# Substitutions in a nanobody against a polyhydroxyalkanoic acid system protein

The target, a polyhydroxyalkanoic acid system protein from Hydrocarboniphaga: MADIEVTRAHGKSVEEARKIAERLVAQLSEEFDFKHRWEGDTLKFERSGVHGQLAITPRDLQISAKLGLLLKPLKGRIEKEIQVTLDQQLA

The starting nanobody: QVQLVESGGGLVQAGGSLRLSCAASGFISNVWRMEWYRQAPGKEREGVAWISGRGHGTRYADSVKGRFTISRDNAKNTVYLQMNSLKPEDTAVYYCNVFSLDLAAGAGEYWGQGTQVTVSA

The two are predicted to dock like this:
């Protein structure tokens, strides 16, 4: 069961949404030292204590992440960072 | 004890420059994202500039773009804000902010106590 689940309508083509997803995850990777890779239309990202993915559908970006025990108290703050980054990239 | 200390604020005339520093102590991480915020009297605190943990990414509020430059020296755990062409509307208390997921360095969000910048007409 994921600790964080965020769904955001993108209003773009799937091709453009894929570019946005890559920019979003690249920004999070730069800020927080994630590694990331594509698996089909899903962008996987991870670091110590965080394992997540971003799936692209025709309508939405779907982000989910599982947090290690020591990061669970920061769930809300991490989710806020994801929401803010989505706002920036989809603007 | 994790602590952020801002410095470099002061009184300056419009058109002048100041350089703010935010020194982090008690940290052992070089991947901390750092931001500058400011709060003018009677206004909400607003983001001014952002720099990624490795220093490759920067972003600025539209109101300061072209005038302010954020940079970092990870060897010193210090972030700088170079403020040029200052205007009276830049008058505010400037705060630095760090948010980190680094478990070894104490994951969390931290704020400095602020440094006053006053720009006279």
């Amino acid at each position: 069961m994921a600790d964080i689940e965020v769904t955001r309508a993108h209003g773009k083509s799937v091709e453009e949404a894929r570019k946005i997803a890559e920019r979003l995850v690249a920004q999070l990777s730069e800020e927080f030292d994630f590694k990331h890779r594509w698996e089909g239309d899903t962008l996987k990202f991870e670091r110590s204590g965080v394992h997540g993915q971003l799936a692209i559908t025709p309508r939405d970006l779907q982000i989910s992440a599982k947090l290690g025990l020591l990061l669970k108290p920061l769930k809300g703050r991490i989710e806020k960072e994801i929401q803010v980054t989505l706002d920036q990239q989809l603007a | 004890q994790v602590q952020l200390v801002e410095s470099g604020g002061g009184l300056v005339q419009a058109g002048g420059s100041l350089r703010l520093s935010c020194a982090a102590s008690g940290f052992i991480s070089n991947v901390w994202r750092m931001e500058w915020y400011r709060q003018a009297p009677g206004k909400e605190r607003e983001g001014v500039a952002w720099i990624s943990g490795r220093g490759h990414g920067t972003r600025y509020a539209d109101s300061v773009k072209g005038r302010f430059t954020i940079s970092r020296d990870n060897a010193k755990n210090t972030v700088y804000l170079q403020m040029n062409s200052l205007k009276p509307e830049d008058t505010a208390v400037y705060y630095c902010n760090v948010f980190s997921l680094d478990l070894a360095a104490g994951a969390g969000e931290y704020w400095g106590q602020g440094t006053q910048v006053t720009v006279s007409a």

The site on the target combined charged residues, including Glu30, Glu31, Arg77 and Glu81, with hydrophobic ones such as Phe32, Leu70, Leu71 and Ile78. The nanobody approached it through its three binding loops, CDR1 to CDR3, numbered here sequentially along the chain.

Every structure and binding outcome here came from computation, with nothing measured. At each step, a script made one substitution in the baseline, the best design up to that point.

## Alanine 107 to isoleucine

We began in CDR3 with alanine 107 to isoleucine, and predicted binding was weaker. The alanine had only grazed the target's Leu71 and Leu74. The variant could not be placed reliably on the target, so we can only infer that a branched side chain crowded this spot.

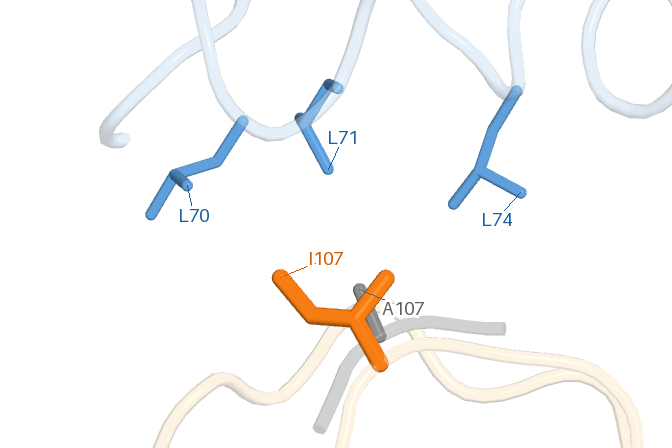
Alanine 107 to isoleucine near target Leu70, Leu71 and Leu74, with the old side chain gray, the new one orange and target residues blue. Each close-up shows one of several predicted models, with close polar atoms joined by dashes; the discussion ignores those that don't recur across predictions.

## Phenylalanine 99 to tyrosine

Changing phenylalanine 99 to tyrosine made predicted binding much weaker. This CDR3 ring had rested against the target's Phe32 and Arg77, and with tyrosine no dependable complex emerged. The only addition was a hydroxyl, which is costly to bury without a hydrogen-bonding partner.

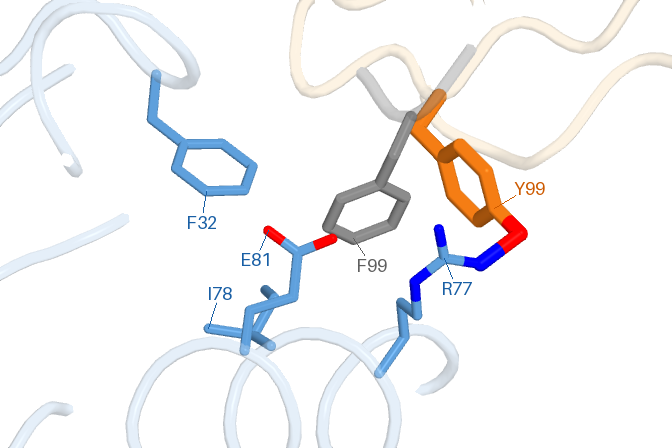
Phenylalanine 99 to tyrosine, with target Phe32, Arg77, Ile78 and Glu81.

## Glycine 53 to serine

With glycine 53 to serine, in CDR2, predicted binding held steady. Both residues merely brushed the target's Glu30 and Glu31. Elsewhere, the nanobody's Trp50 eased away from target Glu31 and its Glu35 came near the like-charged target Glu81. We kept the glycine.

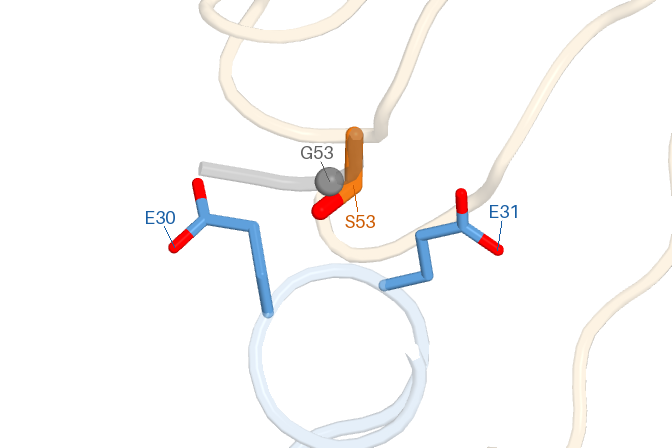
Glycine 53 to serine beside target Glu30 and Glu31.

## Serine 100 to tyrosine

Serine 100 to tyrosine sharply weakened predicted binding. The serine, in CDR3, had made only glancing contact with target Leu74, and the variant's position was uncertain. The contacts did not explain so large a loss, though a bulky ring might have disturbed the loop itself.

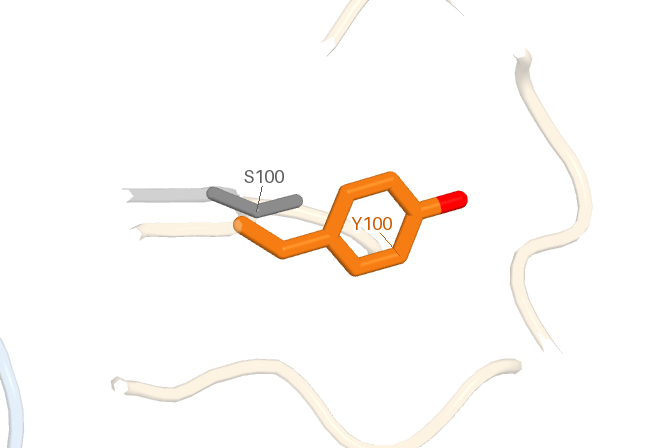
Serine 100 to tyrosine, with no target residue close enough to draw.

## Serine 52 to phenylalanine

Predicted binding was about the same after serine 52 to phenylalanine. The CDR2 serine had hydrogen-bonded to target Glu30, whereas the ring just skimmed Glu31. Other shifts may have compensated: the backbone of nanobody Gly53 bonded to target Glu31, and nanobody Glu35 formed a salt bridge with target Arg77. The baseline stayed.

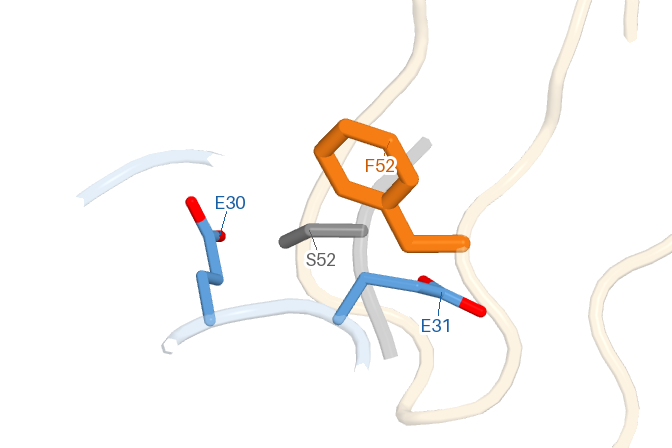
Serine 52 to phenylalanine beside target Glu30 and Glu31.

## Leucine 101 to tyrosine

Leucine 101 to tyrosine gave weaker predicted binding. This CDR3 leucine had nestled against the target's Phe32, Arg47 and Ile78, with a backbone hydrogen bond to Arg47. The variant yielded no trustworthy arrangement. A longer, flat, polar-tipped side chain probably fitted that largely hydrophobic patch less well.

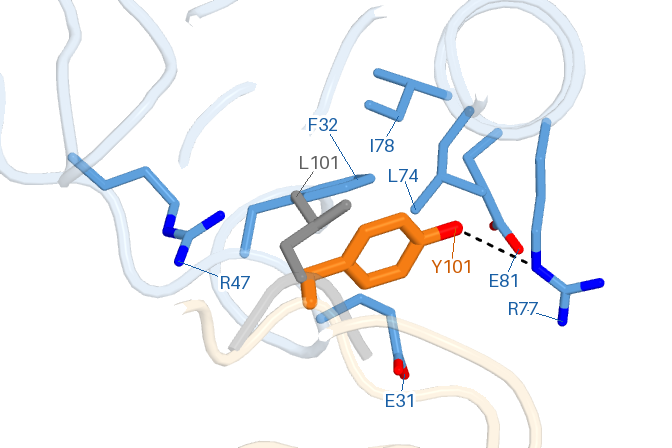
Leucine 101 to tyrosine among target residues including Phe32, Arg47 and Ile78.

## Glutamate 109 to tryptophan

Predicted binding fell steeply with glutamate 109 to tryptophan. The CDR3 glutamate had lain against target Arg77 and formed a salt bridge with it. Tryptophan can stack on arginine, but here no reliable complex resulted, suggesting that the lost charge, the added bulk or both mattered.

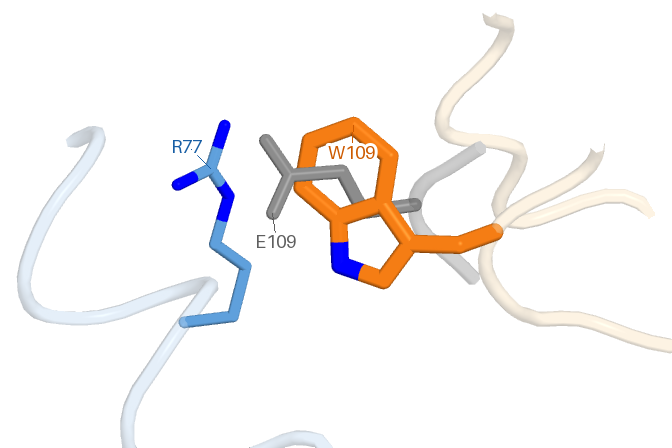
Glutamate 109 to tryptophan beside target Arg77.

## Phenylalanine 99 to glutamine

Phenylalanine 99 to glutamine left predicted binding far weaker. A flexible amide replaced the ring that had met the target's Phe32 and Arg77, and the nanobody could not be positioned with confidence. Together with the tyrosine result, this suggested that the position needed a nonpolar side chain.

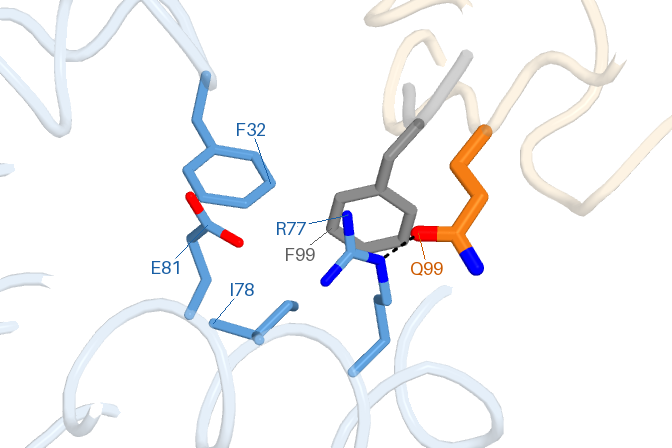
Phenylalanine 99 to glutamine, with target Phe32, Arg77, Ile78 and Glu81.

## Serine 100 to glycine

For serine 100 to glycine, predicted binding was weaker, and the complex was again poorly defined. There had been little to lose beyond a light touch on target Leu74. Since both enlarging and removing the side chain hurt, serine may have helped hold CDR3 in shape.

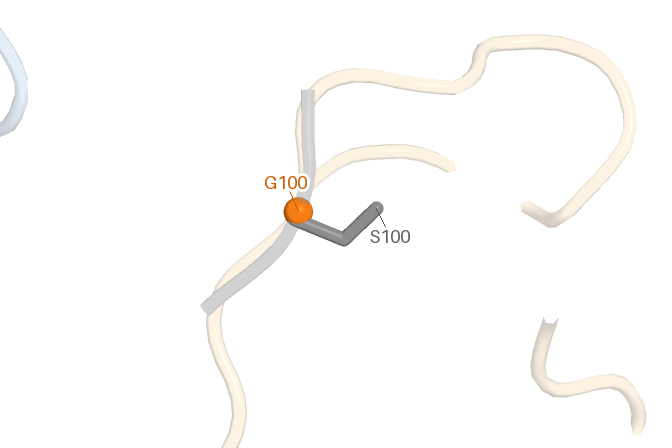
Serine 100 to glycine, with no target residue within drawing range.

## Leucine 103 to glutamine

Leucine 103 to glutamine made little difference to predicted binding. Glutamine preserved this CDR3 position's contact with the target's Leu70 and Leu71 and added a hydrogen bond to Ser48. Nanobody Arg54 also engaged target Glu30. The position apparently tolerated a polar tip, but with no net gain we retained leucine.

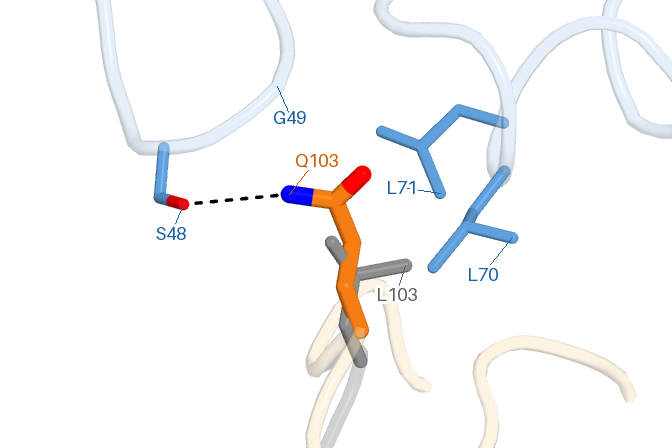
Leucine 103 to glutamine near target Ser48, Gly49, Leu70 and Leu71.

## Glycine 108 to valine

Much weaker predicted binding followed glycine 108 to valine. The glycine had sat at the fringe of target Leu74, and the variant had no well-defined placement. Glycine permits backbone angles that valine resists, so CDR3 may have needed that freedom, or simply the space.

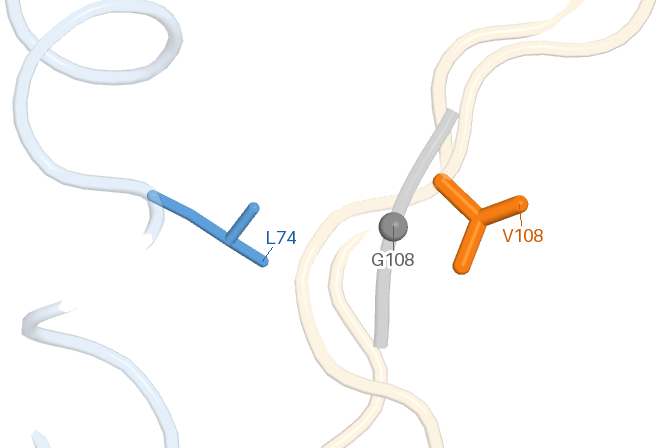
Glycine 108 to valine beside target Leu74.

## Glutamate 109 to aspartate

Glutamate 109 to aspartate strengthened predicted binding, and the variant became the baseline. Both acids lay against target Arg77 and formed a salt bridge with it, while nanobody Arg33 lost its packing against target Glu31. The contacts showed no obvious gain. Perhaps the shorter acid held the same charge pair with less flexibility to give up.

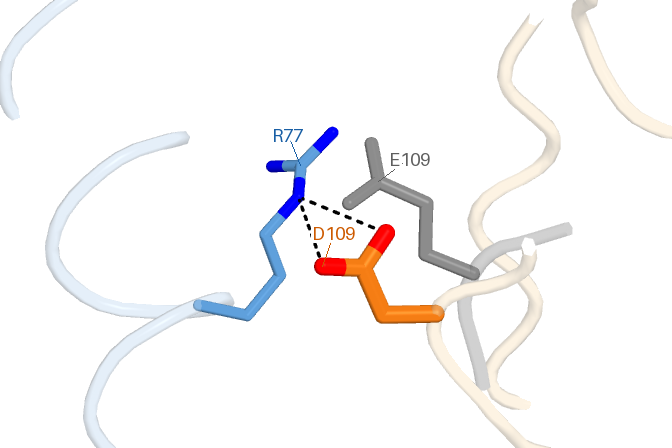
Glutamate 109 to aspartate beside target Arg77.

## Glycine 55 to serine

Predicted binding was stronger with glycine 55 to serine, which we carried forward alongside Asp109. The CDR2 glycine had made no lasting contact with the target. Serine hydrogen-bonded to target Glu30, and nanobody Ser52 gained a bond to target Glu31. Those bonds may have helped, as might a less flexible loop.

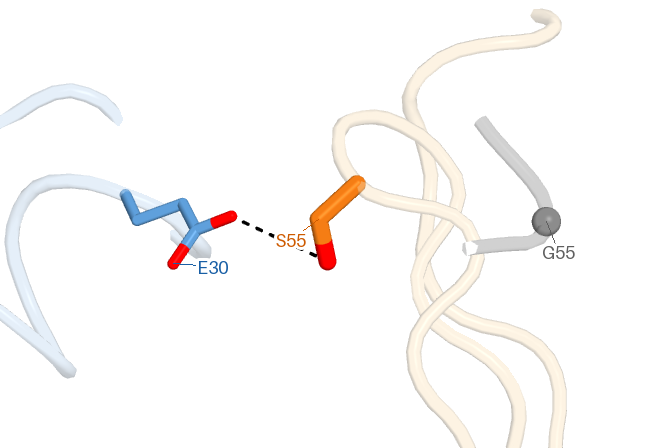
Glycine 55 to serine near target Glu30, with the old binder laid onto the new pose.

## Leucine 101 to aspartate

With leucine 101 to aspartate, predicted binding was far weaker. In this baseline, the leucine touched the target's Phe32, Phe34, Arg47 and Ile78, and the variant produced no credible complex. Although Arg47 offered a positive charge, placing a short acid among hydrophobic side chains probably cost more than any pairing could repay.

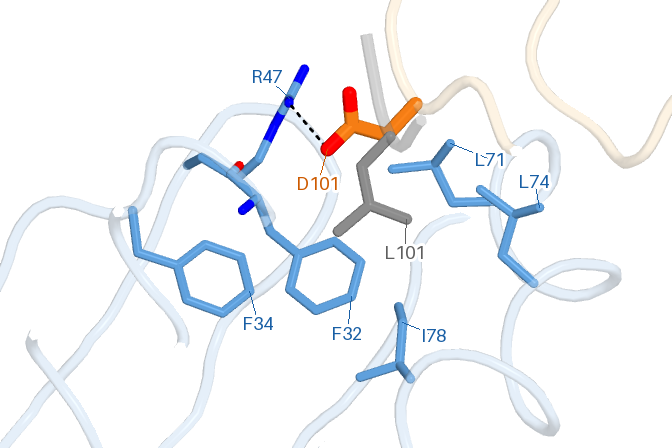
Leucine 101 to aspartate among target residues including Phe32, Phe34, Arg47 and Ile78.

## Tryptophan 50 to lysine

Tryptophan 50 to lysine brought stronger predicted binding and joined Ser55 and Asp109 in the baseline. By then the CDR2 tryptophan hardly reached target Glu31. Lysine formed a salt bridge with that glutamate, as did nanobody Arg33. Nanobody Ser52 switched its hydrogen bond to target Glu30, and nanobody Glu35 lost a bridge to target Arg77. A positive charge seemed to suit this acidic patch better than an underused ring.

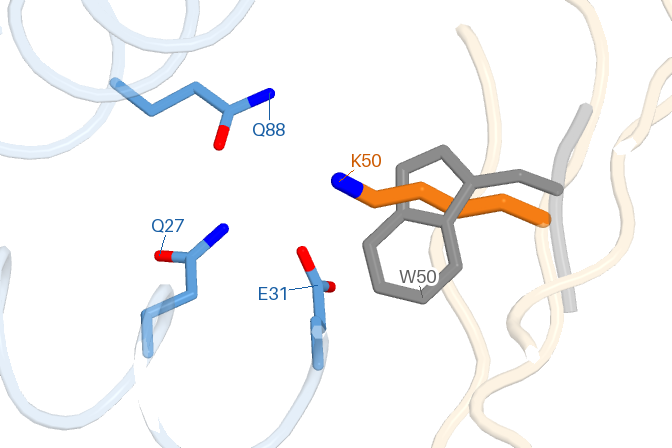
Tryptophan 50 to lysine, with target Gln27, Glu31 and Gln88.

## Serine 52 to threonine

Serine 52 to threonine left predicted binding essentially unchanged. Threonine, which also carries a hydroxyl, kept the hydrogen bond to target Glu30 and sat more closely against it. Nanobody Phe99 also reached target Leu74. The extra contact brought no evident benefit, so serine remained.

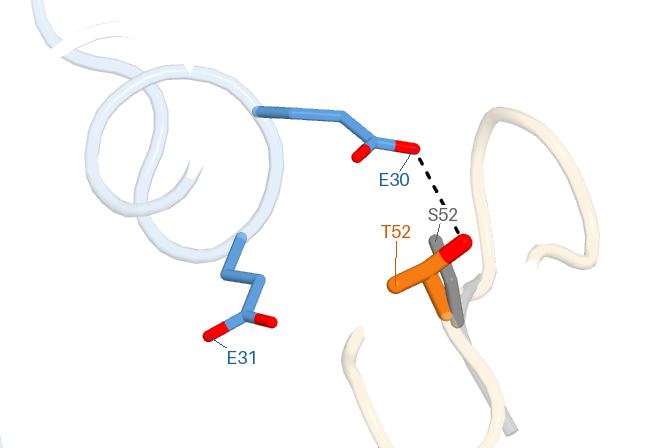
Serine 52 to threonine beside target Glu30 and Glu31.

## Aspartate 109 to glutamate

Reversing an earlier substitution, aspartate 109 to glutamate weakened predicted binding. The salt bridge to target Arg77 survived, but nanobody Phe99 lost contact with target Ile78, while nanobody Ser55 moved against target Glu30. The longer acid may have shifted how CDR3 sat. Aspartate had now been favored in both backgrounds, and it stayed.

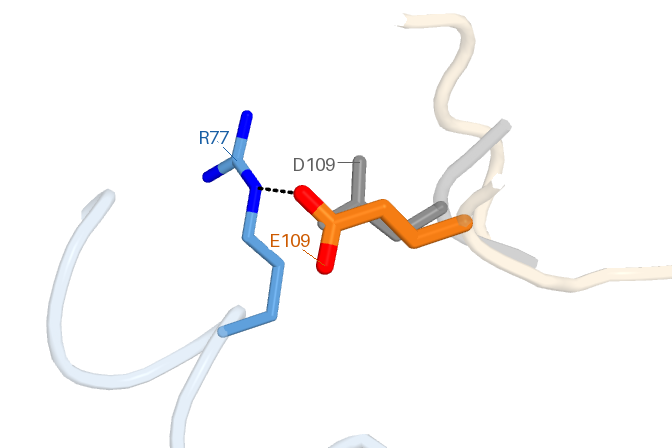
Aspartate 109 to glutamate beside target Arg77.

## Serine 52 to leucine

After serine 52 to leucine, predicted binding was much as before. Leucine traded the hydrogen bond to target Glu30 for packing against Glu30 and Glu31. Nanobody Arg54 and Ser55 let go of target Glu30, while nanobody Phe99 gained contact with target Leu74 and Glu81. The serine's bond again appeared dispensable, and the baseline stood.

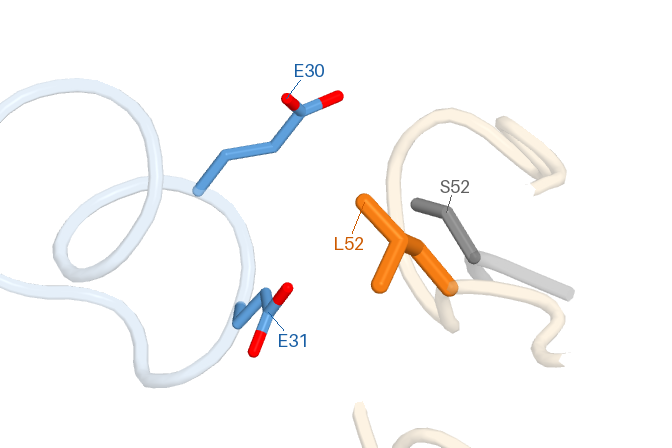
Serine 52 to leucine beside target Glu30 and Glu31.

## Serine 55 to lysine

Serine 55 to lysine produced no clear change in predicted binding and was not kept. The serine's backbone hydrogen bond to target Glu30 disappeared, and lysine found no steady partner despite the acids nearby. Nanobody Arg59 moved from target Gln88 to Gln27. That shift may have compensated, or the earlier gain may have owed more to replacing glycine than to any particular bond.

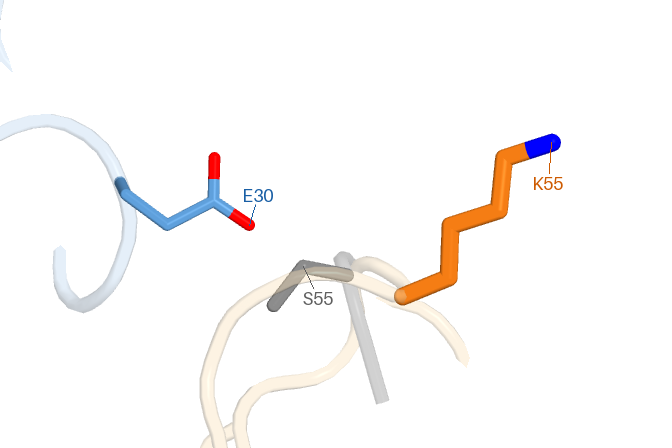
Serine 55 to lysine near target Glu30.

## What the predictions favored

The best design overall: QVQLVESGGGLVQAGGSLRLSCAASGFISNVWRMEWYRQAPGKEREGVAKISGRSHGTRYADSVKGRFTISRDNAKNTVYLQMNSLKPEDTAVYYCNVFSLDLAAGAGDYWGQGTQVTVSA

It carried tryptophan 50 to lysine, glycine 55 to serine and glutamate 109 to aspartate. Its predicted binding was far stronger than that of the starting nanobody, although the modelled interface was only moderately certain.

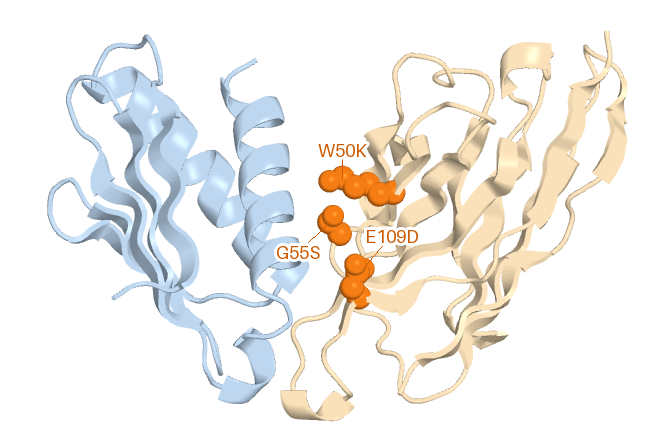
The whole final complex, with the target pale blue, the binder pale orange and side chains that differ from the start as orange spheres.

The predictions favored a hydrophobic center supplied by CDR3, with the nanobody's Phe99 against target Phe32, Arg77 and Ile78, and its Leu101 against target Phe32, Phe34, Arg47 and Ile78. Around that center they favored matched charges: a short acid at nanobody position 109 for target Arg77, and lysine at position 50 for target Glu31. The nanobody's Arg33, never varied, bridged target Glu31 and Glu81.

The edges were more forgiving. Near target Glu30, nanobody position 55 did better with serine than glycine and accepted lysine, while position 52 took polar and hydrophobic side chains alike. Position 103 could meet target Leu70 and Leu71 with leucine or glutamine.

The changes to avoid, according to the predictions, lay in CDR3: polar or charged groups at 99 and 101, a large neutral ring at 109, bulk at 107 and 108, and tyrosine or glycine in place of Ser100. Even residues that scarcely met the target appeared to matter there, probably by shaping the loop that carried the hydrophobic center.